The target is a gene transfer agent protein from Nitrobacteraceae, or possibly one domain of it.

Target sequence: MTDITTNECARQIQFAGELRTFNLNSADVLSTIAGSHDLRNLSLLMKFQGRPPLEGQYGPTPAACLKRFINSEYSIADIENVIALGLIGGGTSVDEAFRLVAEHVTSKPLAANALIASEVISALFVGAQEAA

Starting minibinder: FSIPLLRRLVRAFERLIAENEQMLADAEAAGPGEPAALTDDEKQLLREYIQTIKSTLRSIIRVLREAERAAS

The two are predicted to dock like this:
């Protein structure tokens, strides 16, 4: 049986003082990005007030979100939500993920966290295994 | 974005486009009740999605070309 926590899209990234797992490729996270009202992700959808968390310029899809990062057109919310969702898909509890974002992303300089978010959204499309 | 990452993204998006274009073609050829069949609204959503991923690919290629020029 394949362990989902070893998913090809999981990245280990230094964040908030320790090495943490980020992974957007989980059923609950992807359903939440799509705005699905699946009962399994209802509590997560309520954190985003039932709206697609990656909503923004070009649309709410992961590809549209990636385009915003490629073009350096992301919002602060893009950074916050990609990081929060990545942590949740990587195994961090919903409450802890949002606490970490509020403490370490919100109102902090953007550059390092934008880089993390870019790596997290990119891994959804190319996987986390990247030659150094 | 590093050059190796940008190149991997180009390949991933080319495959994603090809897969979704095939899904649309199968849906357009499908008769009512066939497994590949999609409603007109679903086909339109799929067409819009394909345009989004093509638009993203164009941005990736542009940034890749800029990075390659700067590195030469």
């Amino acid at each position: 049986m394949t362990d989902i926590t070893t998913n090809e899209c999981a990245r280990q990234i230094q964040f908030a003082g320790e090495l943490r797992t980020f992974n957007l490729n989980s059923a609950d996270v992807l359903s939440t990005i799509a705005g699905s009202h699946d009962l399994r992700n209802l509590s997560l959808l309520m954190k985003f007030q039932g709206r697609p968390p990656l909503e923004g310029q070009y649309g709410p899809t992961p590809a549209a979100c990636l385009k915003r990062f490629i073009n350096s057109e992301y919002s602060i919310a893009d950074i916050e939500n990609v990081i929060a969702l990545g942590l949740i898909g990587g195994g961090t509890s919903v409450d802890e993920a949002f606490r970490l974002v509020a403490e370490h992303v919100t109102s902090k300089p953007l550059a390092a966290n934008a880089l993390i978010a870019s790596e997290v959204i990119s891994a959804l499309f190319v996987g986390a295994q990247e030659a150094a | 974005f590093s050059i190796p990452l940008l190149r991997r993204l180009v390949r991933a998006f080319e495959r994603l486009i090809a897969e979704n274009e095939q899904m649309l073609a199968d849906a357009e050829a499908a008769g009512p009740g066939e497994p590949a069949a999609l409603t007109d609204d679903e086909k339109q959503l799929l067409r819009e999605y394909i345009q989004t991923i093509k638009s993203t690919l164009r941005s990736i290629i542009r940034v890749l070309r800029e990075a390659e020029r700067a590195a030469s």

Every structure and every effect on binding described here was predicted by computer, not measured.

The first variant made two changes to the binder, S2Y and F13Y. S2, in the opening loop, had no lasting contact with the target, while F13, on helix 1, lay against the target's A63, L66 and F125. Computed binding went down sharply, and the variant could not be placed reliably on the target. Tyrosine adds a hydroxyl that may have found no partner among those nonpolar residues, although S2Y could also have contributed.

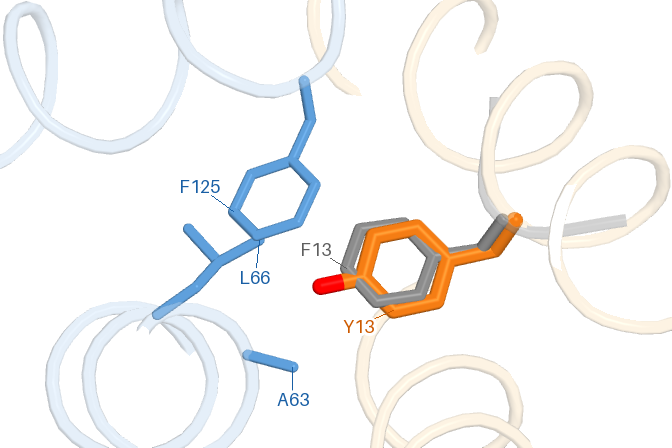
F13Y, laid onto the parent's pose beside target A63, L66 and F125, with the old side chain gray, the new one orange and the target blue. In every panel, a dashed line is a polar contact in that particular model; a bond that most other predictions lack is treated as absent in the text.

The starting design therefore remained the parent sequence, the best so far and the one receiving new changes. The next variant paired F13Y with R8E. On helix 1, R8 had rested on the target's V126 and hydrogen-bonded to its backbone. This was a far poorer predicted binder, again with no dependable bound structure. The shared F13Y became the natural suspect, but it was never tested alone, and reversing the charge at position 8 may have had its own cost.

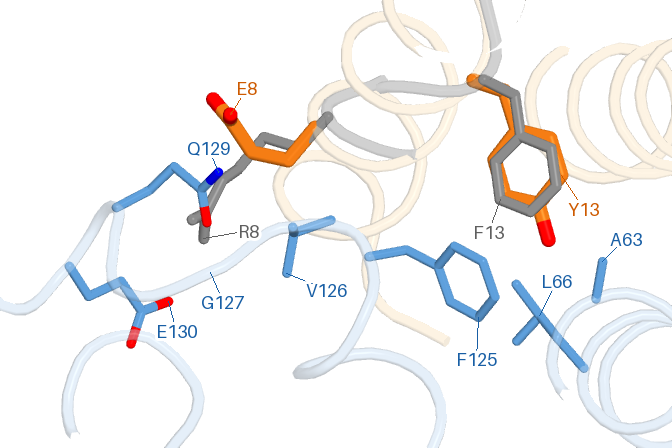
F13Y and R8E, with target residues including L66, F125, V126 and E130.

Then came A12V on helix 1 and S59E on helix 2. A12 had only grazed the target's F125 and V126, and S59 had sat against its K67. Predicted affinity decreased greatly, and no clear binding mode emerged. You might expect a glutamate to pair well with that lysine, but both changes enlarged a small residue, and there may have been too little room for one or both.

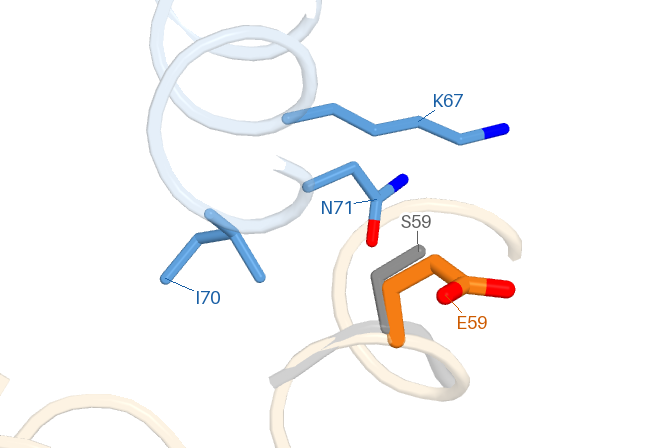
S59E, beside target K67, I70 and N71.

L5F and F13L swapped side chains along helix 1. L5 had touched the target's S122, and F13 had covered its A63, L66 and F125. Predicted binding was much reduced, leaving the binder's placement uncertain. The composition of the helix was exactly as before, so the location of the bulk seems to have mattered. A ring could have crowded position 5, or a leucine could have left a gap at position 13.

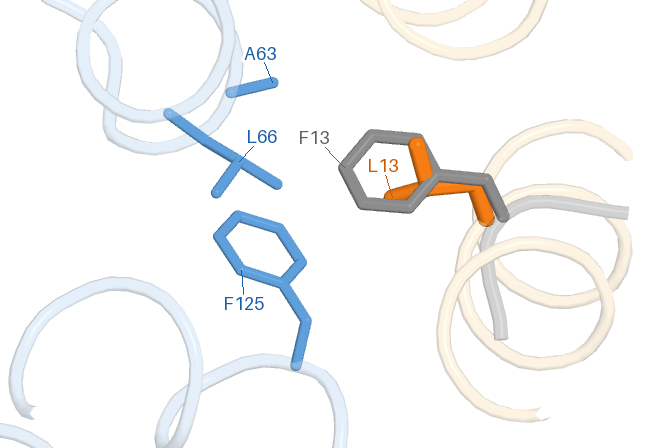
F13L, beside target A63, L66 and F125.

Further along the same helix, a variant combined A12F with L16G. A12 had been at the fringe of the target's F125 and V126, and L16 had leaned on F125. Computed binding fell a long way, and no convincing complex formed. Glycine removes the side chain and tends to loosen a helix, while phenylalanine needs far more space than alanine. Either could account for the result.

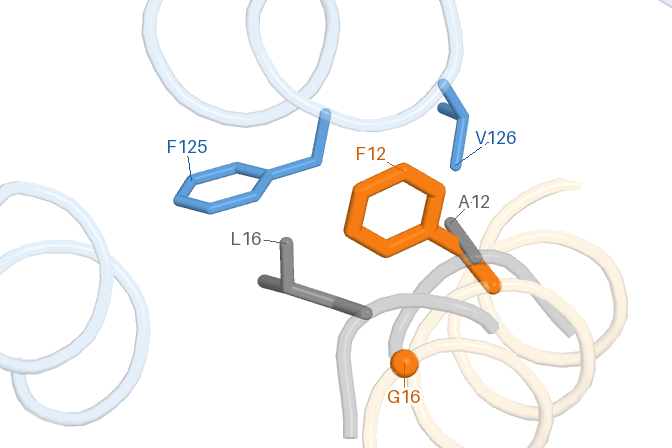
A12F and L16G, near target F125 and V126.

On helix 2, I53K replaced a residue that had brushed the target's A63, and S59Q replaced the serine against its K67. The variant was a poorer predicted binder, without a trustworthy position on the target. Both glutamate and glutamine at binder position 59 had now accompanied a loss, which would fit a preference for something short. Still, the new charge at position 53 was another possible cause.

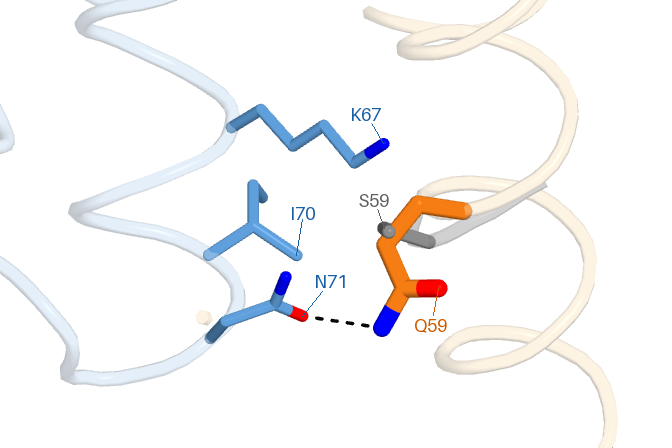
S59Q, beside target K67, I70 and N71.

The next pair was L5H and R8F, on helix 1. The leucine had met the target's S122, and the arginine had both touched V126 and bonded to its backbone. Predicted affinity decreased steeply. The modelled complex was too uncertain to show new contacts, but a polar histidine may have been a poor substitute for leucine, and a rigid ring may not have fitted where the flexible arginine lay.

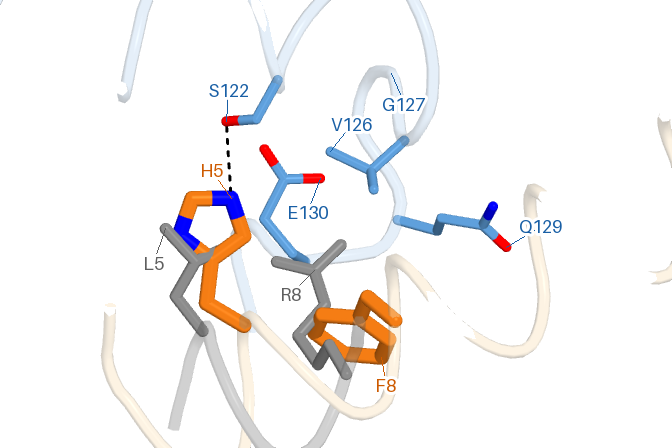
R8F and L5H, with target residues including S122, V126 and E130.

L45G, on helix 2, and S72Q, at the binder's tail, altered residues that made no regular contact with the target. Predicted binding was essentially unchanged, and neither change was kept. The new residues also stayed off the interface, although the binder's T52 picked up a contact with the target's A63. Away from the binding surface, even a glycine in a helix was apparently tolerated.

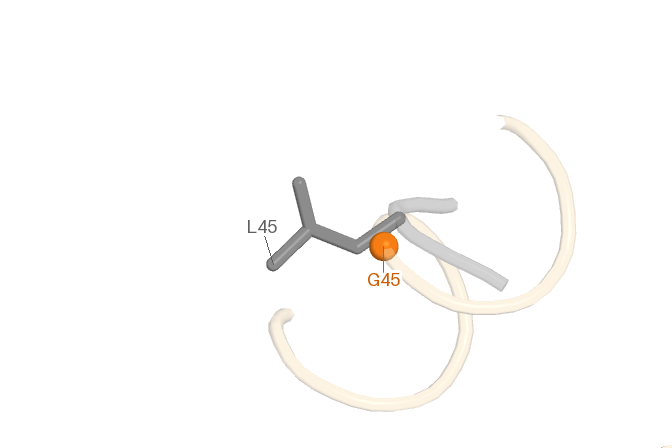
L45G, with no target residue close enough to be drawn.

T52Y and S55R sat about a turn apart on helix 2. T52 had rested on the target's A64, and S55 had hydrogen-bonded to its K67. Computed binding went down heavily, and the binder found no well-defined seat. Arginine would bring a positive charge close to that lysine, and tyrosine would need extra room, so repulsion and crowding were both plausible.

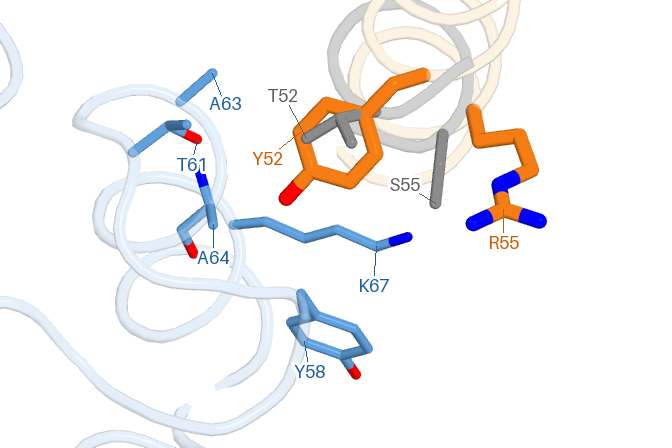
T52Y and S55R, with target residues including T61, A64 and K67.

In the same stretch, another variant carried T52F and T56W. While T52 had touched the target's A64, T56 had hydrogen-bonded to the backbone of its A63 and lain along K67. The result was a much poorer predicted binder with no reliable docking arrangement. A threonine that reaches the target's backbone is already very close to it, so large rings here probably held the two helices apart.

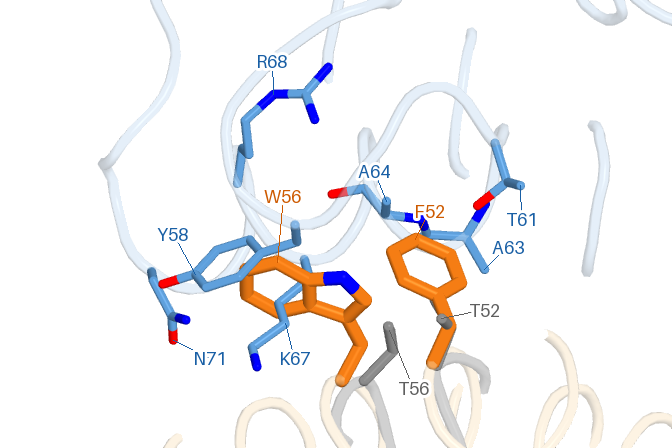
T56W and T52F, laid onto the parent's pose near target residues including A63, A64 and K67.

E48R and I53L followed, also on helix 2. E48 had no consistent partner on the target, and I53 had only skimmed its A63. Predicted affinity stayed about level, so the starting design was still the parent sequence. R48 found no partner either, and L53 skimmed the same alanine. These positions seemed peripheral enough to accept a charge reversal and a conservative swap.

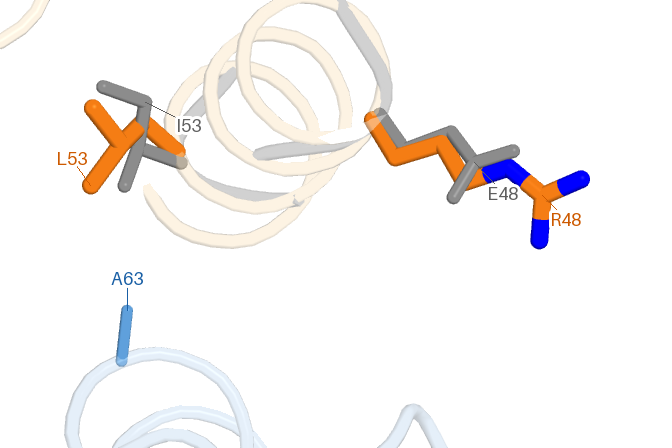
I53L and E48R, with target A63.

The next variant combined R8N on helix 1 with T56V on helix 2. Both old residues had hydrogen-bonded to the target's backbone, R8 at V126 and T56 at A63. Predicted binding was improved, and this became the parent sequence. Both hydrogen bonds were gone, yet N8 still touched the target's V126, and V56 nestled against its A63 and K67. Valine has nearly the shape of threonine, with a methyl in place of the hydroxyl, which may have suited the alanine and the hydrocarbon stem of the lysine. The gain could not be assigned to either change alone, but those bonds were evidently dispensable.

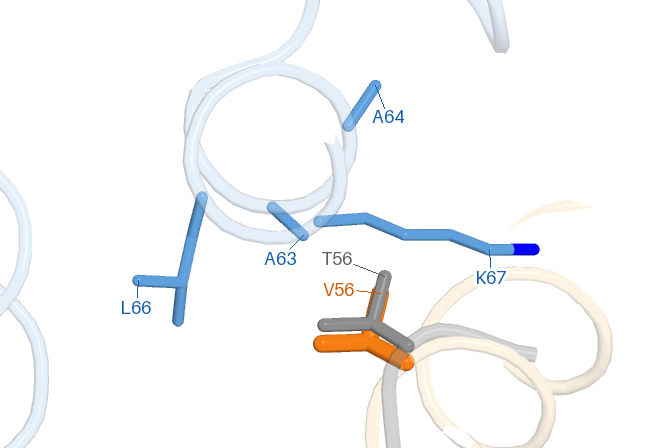
T56V, beside target A63, A64, L66 and K67.

On that background came L5K and I60V. L5, on helix 1, now lay against the target's S122 and V126, and I60, on helix 2, against its I70. Computed binding went down a great deal. K5 formed a salt bridge with the target's E119 but gave up the leucine's contacts, while V60 still reached I70. An exposed salt bridge often earns little because water competes for both charges, and here it probably failed to repay the lost packing. The shorter valine may have added to the cost.

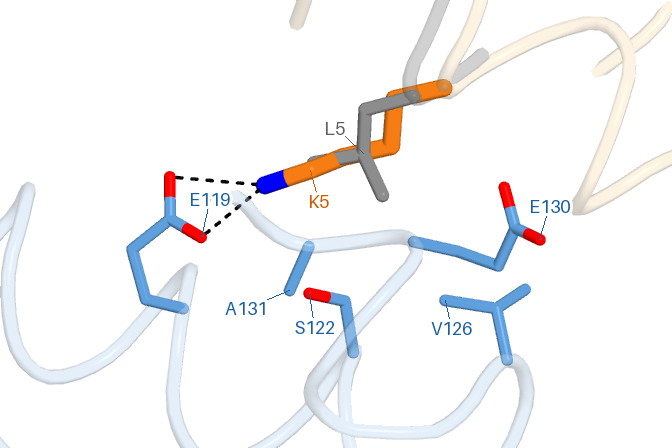
L5K, with target residues including E119, S122 and V126.

T52E and V63A were both on helix 2. In the current parent sequence, T52 no longer held a steady contact, and V63 pressed on the target's I70. Predicted affinity increased, and both changes were carried forward. E52 lay against the target's T61 and hydrogen-bonded to it, whereas the binder's new A63 hardly reached I70. One reading is that the flexible glutamate found a polar partner worth more than the packing given up, although the two changes were not separated.

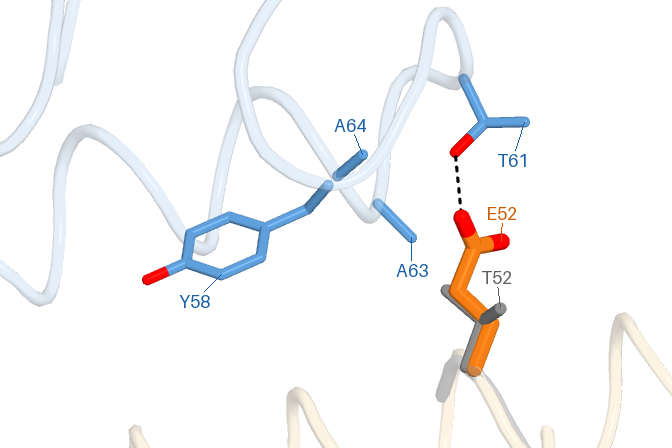
T52E, beside target Y58, T61, A63 and A64.

F13R and V56D then put a charge on each helix. F13 had been lying on the target's L66 and F125, and V56 on its A63 and K67. This was a far poorer predicted binder, and its bound position could not be established. Although aspartate might in principle pair with the lysine, burying a charge at either of these largely nonpolar contacts would probably be expensive, because it means stripping away water.

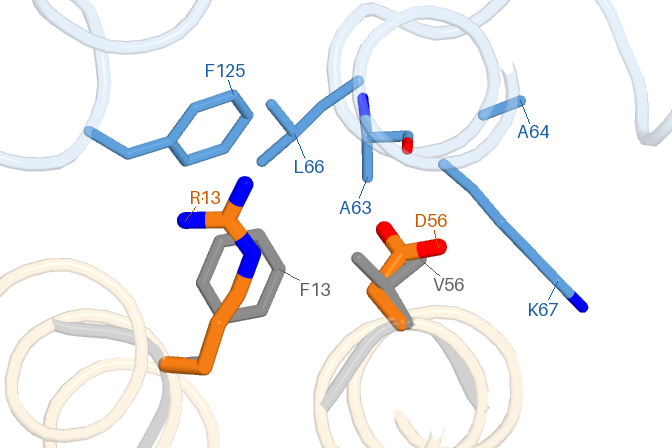
F13R and V56D, laid onto the parent's pose near target residues including A63, L66, K67 and F125.

Another variant joined F1V with L9H. In the opening loop, F1 had spread across the target's L66, F69, I70 and S118, and on helix 1, L9 had touched its S122 and V126. Predicted binding was greatly reduced. V1 made only glancing contact with F69, I70 and S118. H9 kept the leucine's partners, reached L66 and hydrogen-bonded to S122, but the binder's L16 came away from the target's F125. Valine may have been too small for its patch, or histidine too polar for its surroundings despite the new bond.

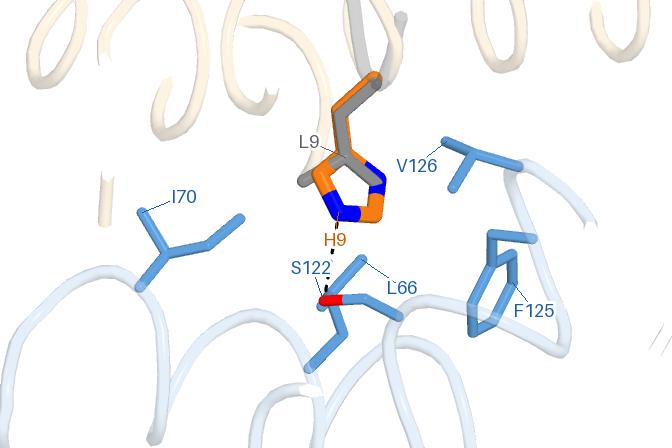
L9H, with target residues including L66, S122 and V126.

F1I was paired with A63V, which returned valine to that spot on the binder's helix 2. F1 had covered the target's L66, F69, I70 and S118, while the alanine had scarcely met I70. Computed binding went up, and the variant replaced the parent sequence. I1 sat against the target's I70 and S118, and V63 regained its hold on I70. Elsewhere, the binder's L9 reached L66, its R62 hydrogen-bonded to N71, and its E52 shifted its packing from the target's T61 to A63, while its L16 lost contact with F125. Better packing around I70 may have outweighed the loss of the ring, but neither change could be credited alone.

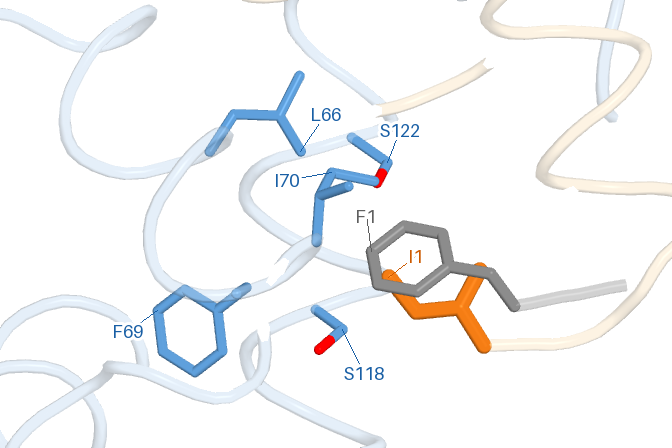
F1I, with target residues including L66, F69, I70 and S118.

That variant was the best overall. It differed from the start by F1I, R8N, T52E and T56V, and it was a far better predicted binder, with a confidently modelled interface.

Final sequence: ISIPLLRNLVRAFERLIAENEQMLADAEAAGPGEPAALTDDEKQLLREYIQEIKSVLRSIIRVLREAERAAS

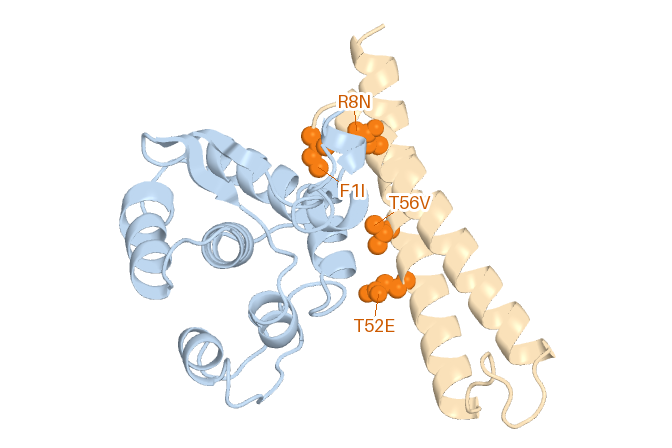
The whole final complex, with the target pale blue, the binder pale orange and the side chains that differ from the start as orange spheres.

So what did this target want from a binder? The predictions favored a closely fitted, mostly nonpolar face. In the opening loop and helix 1, that meant isoleucine at position 1 against the target's I70 and S118, leucines at 5 and 9 around its S122, and phenylalanine at 13 on its L66 and F125, with asparagine sufficient at 8 beside its V126. On helix 2, it meant branched nonpolar residues, with valine at 56 against the target's A63 and K67, and isoleucine at 60 and valine at 63 against its I70. Around that core, the favored design had hydrogen bonds from the binder's E52, S55 and R62 to the target's T61, K67 and N71, respectively.

The predictions argued against polar or charged replacements at binder positions 5, 9 and 13, a charge at 56, large rings at 52 and 56, and bigger residues at 12, 55 and 59. Because the changes always came in pairs, each of these warnings is an inference. More broadly, a new salt bridge or hydrogen bond did not ensure better predicted binding when nonpolar packing was lost along with it.